# Changing a nanobody against UPF0125 protein ACG97_02775

The target is UPF0125 protein ACG97_02775, from Pseudomonadota.

Target sequence: MTDRLQLEVAYARPERQLIVKLSLPAGTTAREAVLQSGIASEFADIDPAQLKLGIFGKAVPAEHVLRDRDRVEIYRPLQADPKEVRRRRAEAGKAE

Starting nanobody, numbered sequentially along the chain: EVQLVESGGGLVQAGGSLRLSCVASGINFSMAYLAWYRQPPGNERDWVATISDRGTNYADSVKGRFTVSRDNAKNTLYLQMNSLEPEDTATYYCWDFLYDIWGQGTLVTVSS

Predicted starting complex, target first:
Amino acid sequence: MTDRLQLEVAYARPERQLIVKLSLPAGTTAREAVLQSGIASEFADIDPAQLKLGIFGKAVPAEHVLRDRDRVEIYRPLQADPKEVRRRRAEAGKAE
Amino acid sequence: EVQLVESGGGLVQAGGSLRLSCVASGINFSMAYLAWYRQPPGNERDWVATISDRGTNYADSVKGRFTVSRDNAKNTLYLQMNSLEPEDTATYYCWDFLYDIWGQGTLVTVSS
Repeated sequence: MTDRLQLEVAYARPERQLIVKLSLPAGTTAREAVLQSGIASEFADIDPAQLKLGIFGKAVPAEHVLRDRDRVEIYRPLQADPKEVRRRRAEAGKAE
Repeated sequence: EVQLVESGGGLVQAGGSLRLSCVASGINFSMAYLAWYRQPPGNERDWVATISDRGTNYADSVKGRFTVSRDNAKNTLYLQMNSLEPEDTATYYCWDFLYDIWGQGTLVTVSS
């Protein structure tokens, strides 16, 4: 028996899609797979601390331990709506 | 154990230059995905620049003025800051993607 996982890391934009296939040890996390793929560096202008990860359309924490044949999907963060940010701050002030 | 330590902050005149360092331990530095962030006084932490084995990326506000680089032999990340402006005043942090860990920060003050 092998202790290696056969994995994919994917990032897609309307104009470009990239999928990297990896063979990594059992116990590999989603964050480790993204790092090893090098795929996050291909898409400039993104705040890397704000990236979201998922597996087959379901959000996962970055420390999620992967299973064989998982595909880690990298999602772009939602941009904060200025009107919504102001509304949230006004509501927080009421809690005082 | 994973640790990031920034240094090189200080007081500098507008138009001046400063180089920040971040020494890393406990990581595979040559393969790391590292970033600089900054937090102006009383404001949110903002992304500045990213470096990996695949290249570099910069926030629009610093393009052409700041250069991120690294020395793999010394496990040290650098931020060269040129043409500094008072708006660059902030505490600067380095960050590692894999471990989601921050350094303690180093304060840069740019006076007019």

All structures and outcomes here are computed, not measured, and come from scoring the interface of each predicted complex.

## Candidate 1: Y33F and L98R

Changing Y33 to phenylalanine in CDR1 and L98 to arginine in CDR3 gives a far better predicted binder than the starting design, and this candidate becomes the reference. F33 keeps the tyrosine's contacts with target L35, A40 and P48 and adds S41. L98 rests against target R31, E32 and L35, whereas R98 stays on L35 and forms a salt bridge with E32.

Elsewhere, binder F97 gains target P48 and L51, while binder W47 leaves target D47 and binder S52 loses its hydrogen bond to target S41. Arginine plausibly suits a spot where an acid lies beside a leucine, since it has a positive tip on a hydrocarbon stem, but this comparison cannot divide the credit between the changes.

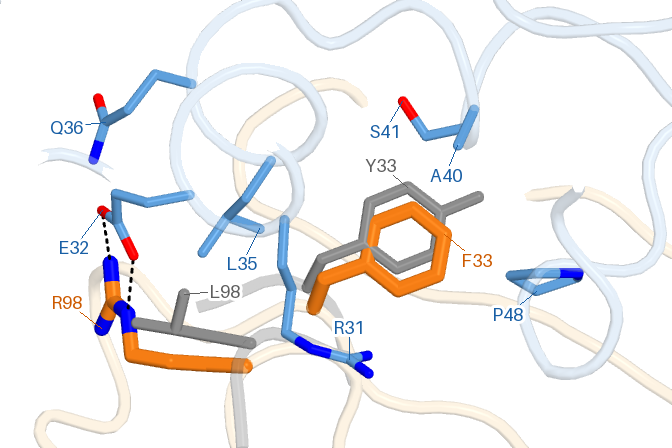
Y33F and L98R, with old side chains gray, new ones orange, and target residues including E32, L35 and P48 blue. In every panel, a dashed line is a polar contact in that particular model; the discussion ignores those that don't recur across predictions.

## Candidate 2: N28D and S30A

With N28D and S30A in CDR1, the design is superior by the score, so both changes join the reference. Neither position has a steady contact with the target before or after. The binder shifts its placement, which may reflect an indirect effect through the loop, but the contacts do not explain the gain.

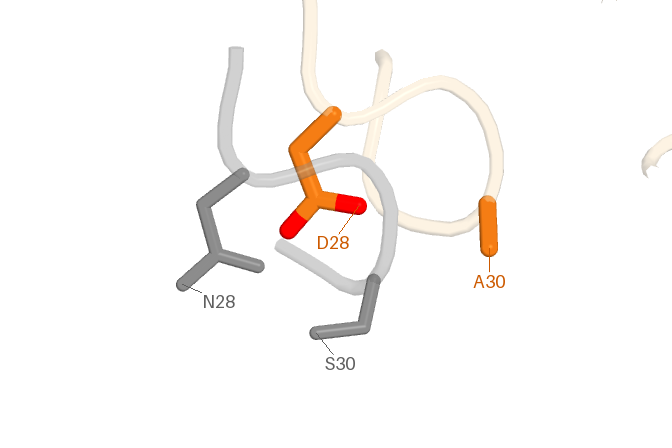
N28D and S30A, with no target residue near enough to show.

## Candidate 3: W95V and R98Q

The CDR3 pair W95V and R98Q makes a far poorer predicted binder and is dropped. In the reference, W95 lies against target P48 and A49, and R98 pairs with target E32. The candidate cannot be placed reliably, so its contacts are unknown. Losing the broad ring, the positive charge or both could be responsible.

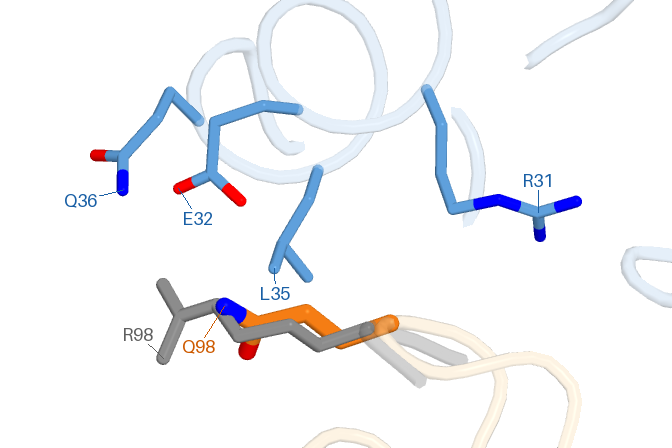
R98Q overlaid on the reference pose, near target R31, E32, L35 and Q36.

## Candidate 4: D100G

D100G, in CDR3, is predicted to destabilize the complex, and the reference stands. D100 leans on target R31 and forms a salt bridge with it, while glycine only grazes that arginine. The binder shifts and its T50 settles against target P48, which apparently does not make up for the missing charge pair.

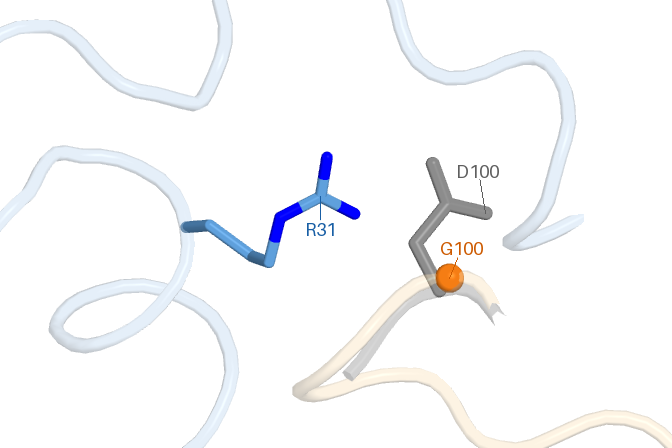
D100G beside target R31.

## Candidate 5: R98L

Restoring leucine with R98L gives a design predicted to bind far more weakly, so R98 stays. Leucine touches target E32 and L35 but cannot form the salt bridge. As the binder shifts, its T50 meets target P48, its F97 loses target L51, and its D100 loses the salt bridge to target R31.

Because F33 is still present, this candidate isolates position 98. The arginine seems to help both through its own charge pair and by holding the neighboring CDR3 residues in place.

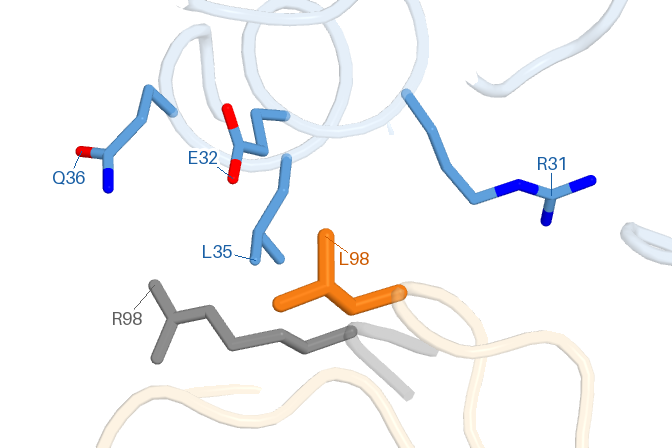
R98L with target R31, E32, L35 and Q36.

## Candidate 6: R98F

R98F is far inferior by the score and is not kept. No dependable arrangement of the complex emerges. Phenylalanine could in principle cover target L35, as R98 does, but it has no charge to offer target E32, which suggests that bulk alone is not enough here.

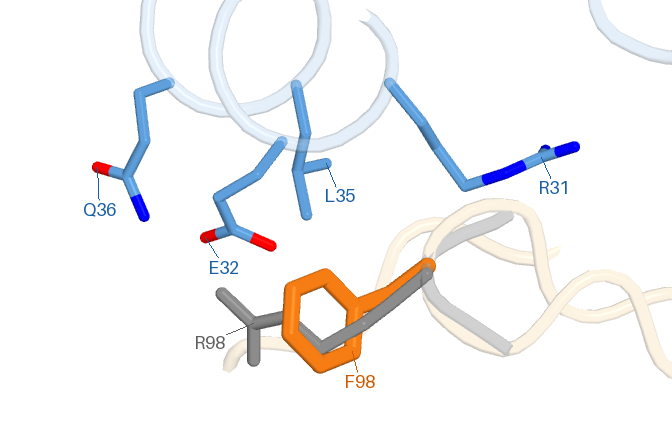
R98F superimposed on the reference pose, alongside target R31, E32, L35 and Q36.

## Candidate 7: F33V and F97W

Together, F33V in CDR1 and F97W in CDR3 are predicted to destabilize the complex greatly, and both phenylalanines stay. In the reference, F33 covers target L35, A40, S41 and P48. F97 sits among target R31, V34, L35 and L51, with its backbone hydrogen-bonded to R31.

The candidate's placement is too uncertain to read. Valine may leave a gap and tryptophan may crowd its site, but the two effects cannot be separated.

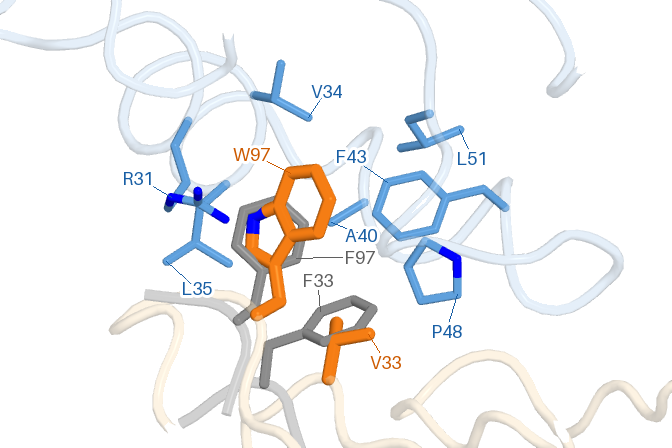
F33V and F97W among target residues including V34, L35, A40, P48 and L51.

## Candidate 8: T50N

With T50N in CDR2, the nanobody is predicted to bind more tightly and becomes the new reference. Threonine and asparagine both just brush target P48, so direct contacts offer no explanation. The binder does move, and exchanging a side chain that branches near the backbone for a longer polar one may let it settle differently.

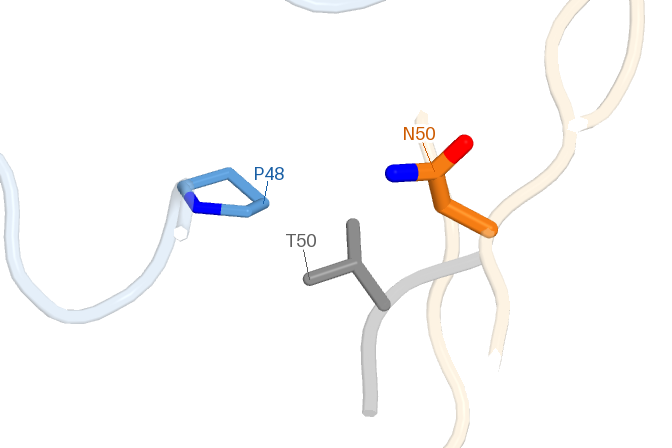
T50N next to target P48.

## Candidate 9: N50F and D100K

Combining N50F with D100K yields a much poorer predicted binder, which is set aside. It has no trustworthy position on the target. Lysine puts a positive charge where D100 pairs with target R31, so repulsion is plausible. Phenylalanine also adds a large ring where N50 skims target P48, and either change could contribute.

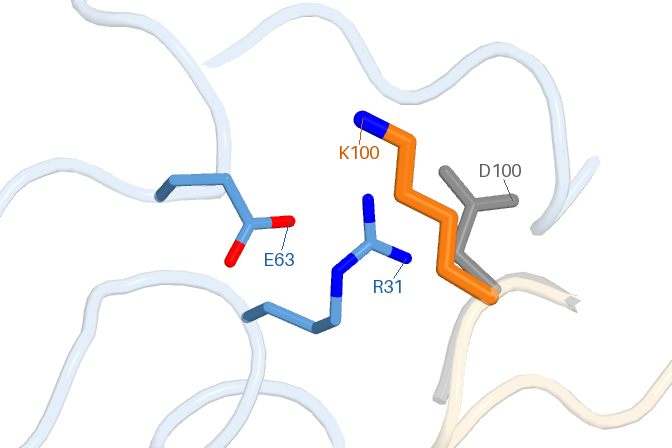
D100K mapped onto the reference pose, with target R31 and E63.

## Candidate 10: N57L and W95F

N57L in CDR2 plus W95F in CDR3 is far inferior by the score, leaving the reference unchanged. N57 hydrogen-bonds to the backbone of target S41 and touches A44, while W95 covers target P48 and A49. The new complex is too uncertain to supply contacts. Leucine's side chain cannot make that hydrogen bond and phenylalanine offers less surface than tryptophan, so both are possible causes.

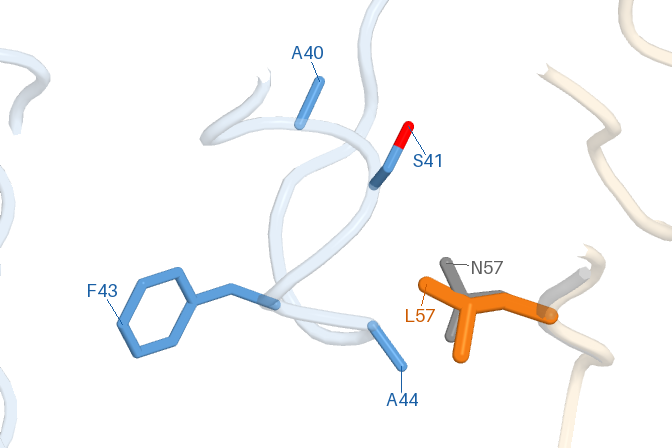
N57L laid over the reference pose, near target A40, S41, F43 and A44.

## Candidate 11: S52Q and N57T

A design carrying S52Q and N57T, both in CDR2, is predicted to bind more weakly and is not carried forward. In the reference, S52 and N57 each hydrogen-bond to target S41. Q52 bonds to the backbone of target L35 instead, and T57 lies along target S41, E42, F43 and A44 without a hydrogen bond.

In the shifted complex, binder W47 and N50 gain target D47 and P48 respectively, while binder D100 stops leaning on target R31. The bonds to S41 may be worth more than the broader contact that replaces them.

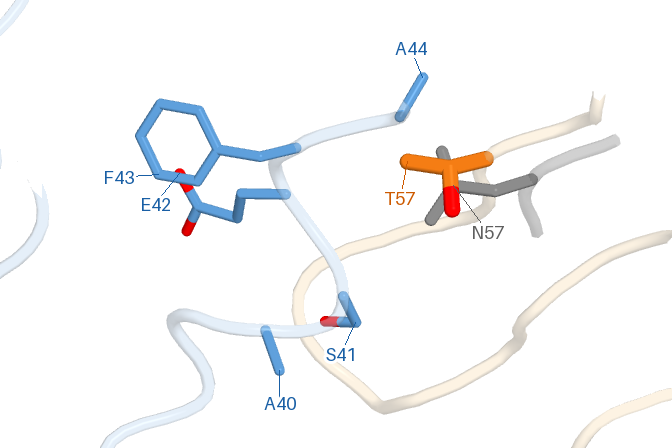
N57T beside the target stretch from A40 to A44.

## Candidate 12: S52R and R54G

The CDR2 changes S52R and R54G are predicted to destabilize the complex severely, and neither is kept. R52 still touches target S41, but its hydrogen bond goes to the backbone of target L35. R54 bonds to the backbone of target S37 and rests on G38, whereas glycine makes no lasting contact.

The binder moves, loosening its N57 from target A44, its F97 from target P48 and its D100 from target R31. A disturbance in CDR2 thus appears to spread to CDR3.

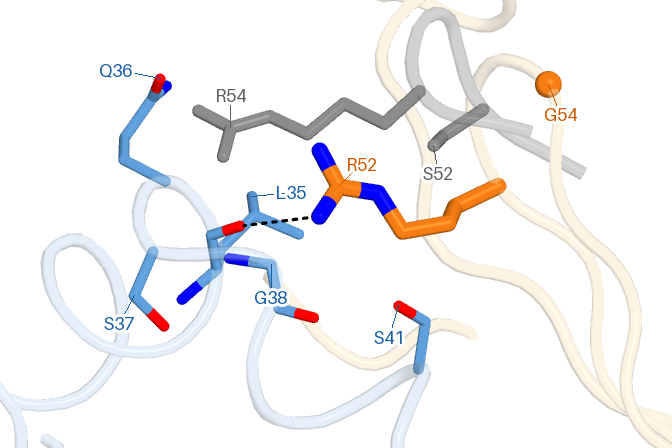
S52R and R54G with target L35, Q36, S37, G38 and S41.

## Candidate 13: F33Y and R98L

Returning to the starting residues with F33Y and R98L gives a far poorer predicted binder, so the reference holds. Y33 keeps target A40, S41 and P48 and adds L35, which F33 no longer reaches in the current reference. L98 touches target E32 and L35 without a salt bridge. Since R98L alone is very costly in candidate 5, it could account for this result, and the value of phenylalanine over tyrosine at 33 remains open.

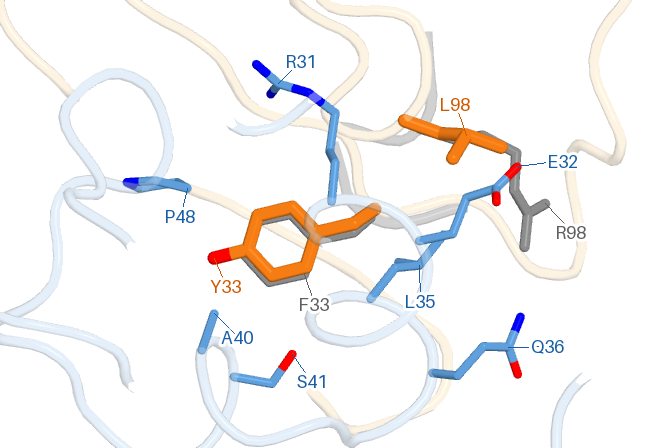
F33Y and R98L near target residues including E32, L35, A40 and P48.

## Candidate 14: R54G and F97V

With R54G and F97V, the nanobody is predicted to bind much more weakly, and both changes are discarded. It adopts a different pose, in which G54 only grazes target Q36 and the bond to the target S37 backbone is gone. V97 retains target R31 and L35 but gives up V34, P48, L51 and the backbone hydrogen bond to R31. Shrinking both side chains probably removes anchors from two loops at once.

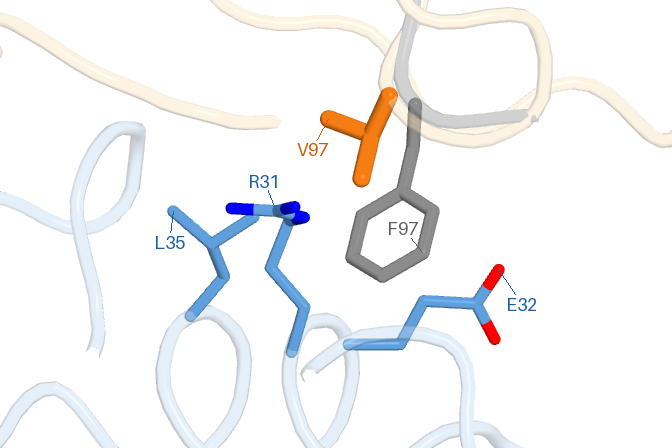
F97V near target R31, E32 and L35, with the reference binder overlaid on the new pose.

## Candidate 15: R98K

R98K is inferior by the score, so arginine is retained. Lysine keeps the positive charge and the contact with target L35, yet forms no salt bridge with E32. Binder F33 also loses target S41. The penalty is milder than with leucine or phenylalanine in earlier candidates, suggesting that charge helps but that arginine's reach and broad, hydrogen-bonding tip matter too.

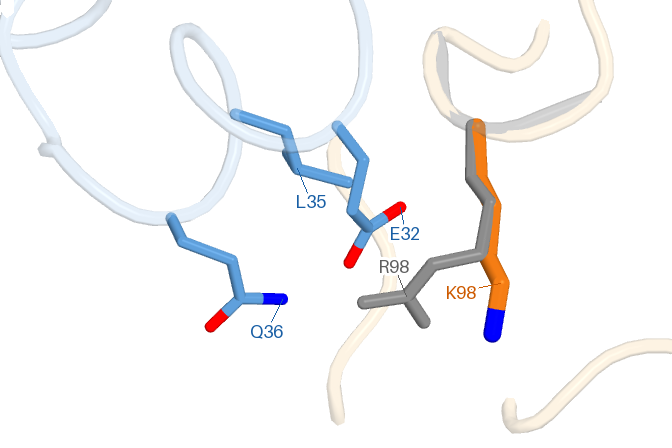
R98K with target E32, L35 and Q36.

## Candidate 16: S52R and R98Y

Pairing S52R with R98Y makes a poorer predicted binder, and the reference is unchanged. The hydrogen bond to target S41 and the salt bridge to target E32 disappear as the nanobody docks differently. R52 just reaches target Y75, while Y98 lies against target K52 and L78 and hydrogen-bonds to K52 through its own backbone. Given the move, these contacts say little about how either residue fits the original site.

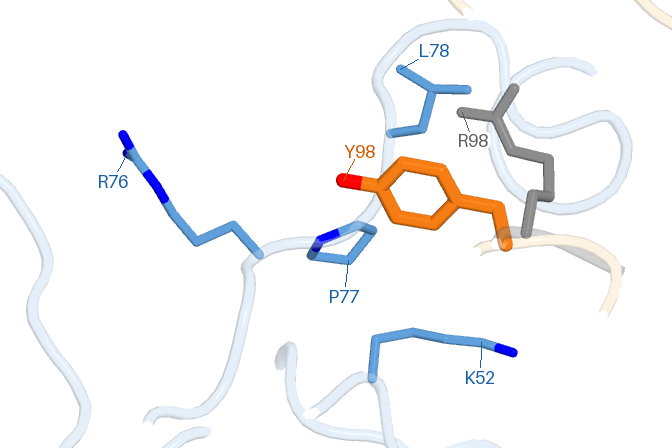
R98Y by target K52, R76, P77 and L78, with the reference binder superimposed on the new pose.

## Candidate 17: F97Y

Adding a hydroxyl through F97Y is predicted to destabilize the complex, so F97 stays. Tyrosine preserves the backbone hydrogen bond to target R31 and the contacts with R31, V34 and L35, but loses P48 and L51. Binder W47 gains target D47, while binder D100 and W102 no longer rest on target R31 and A49 respectively. The polar hydroxyl probably fits badly at the nonpolar end of this site.

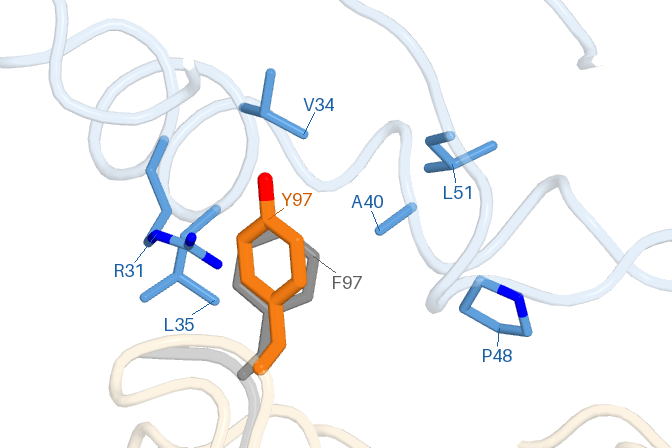
F97Y among target R31, V34, L35, A40, P48 and L51.

## The final design: N28D, S30A, Y33F, T50N and L98R

The best design overall is candidate 8, a far better predicted binder than the start, with a confidently modelled interface.

Final sequence: EVQLVESGGGLVQAGGSLRLSCVASGIDFAMAFLAWYRQPPGNERDWVANISDRGTNYADSVKGRFTVSRDNAKNTLYLQMNSLEPEDTATYYCWDFRYDIWGQGTLVTVSS

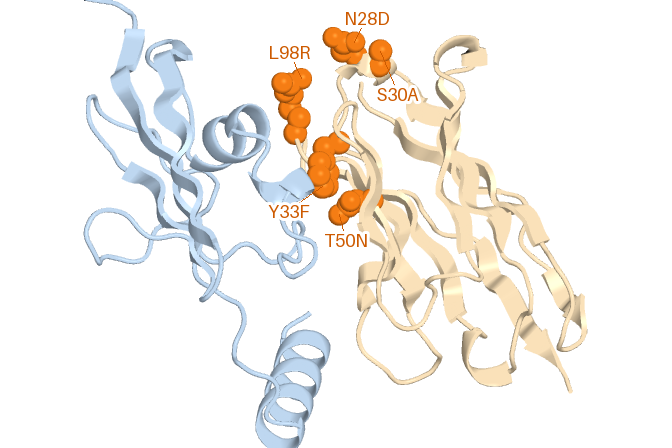
The final complex, with the target pale blue, the binder pale orange and side chains that differ from the start as orange spheres.

## What this target wants from a binder

The predictions favor complementary charges against the helical target residues R31 and E32: aspartate at binder position 100 and arginine at 98. Single changes support both, and even lysine falls short at 98. Next to them, phenylalanine at 97 is favored over tyrosine for the nonpolar patch of target V34, L35, P48 and L51.

The modelled interface also rests on aromatic rings at binder 33 and 95, around target P48, and on hydrogen bonds from binder S52, R54 and N57 to target S37 and S41. These positions change only in paired candidates, so their individual requirements are less certain. Binder framework residue Y37, never varied, hydrogen-bonds to target D47 and the A49 backbone. The predictions also favor N28D with S30A, and T50N, for reasons the contacts leave unclear.

For tighter predicted binding, avoid breaking either salt bridge, resizing the aromatic anchors, adding a hydroxyl at 97 or trading the CDR2 hydrogen bonds for other contacts.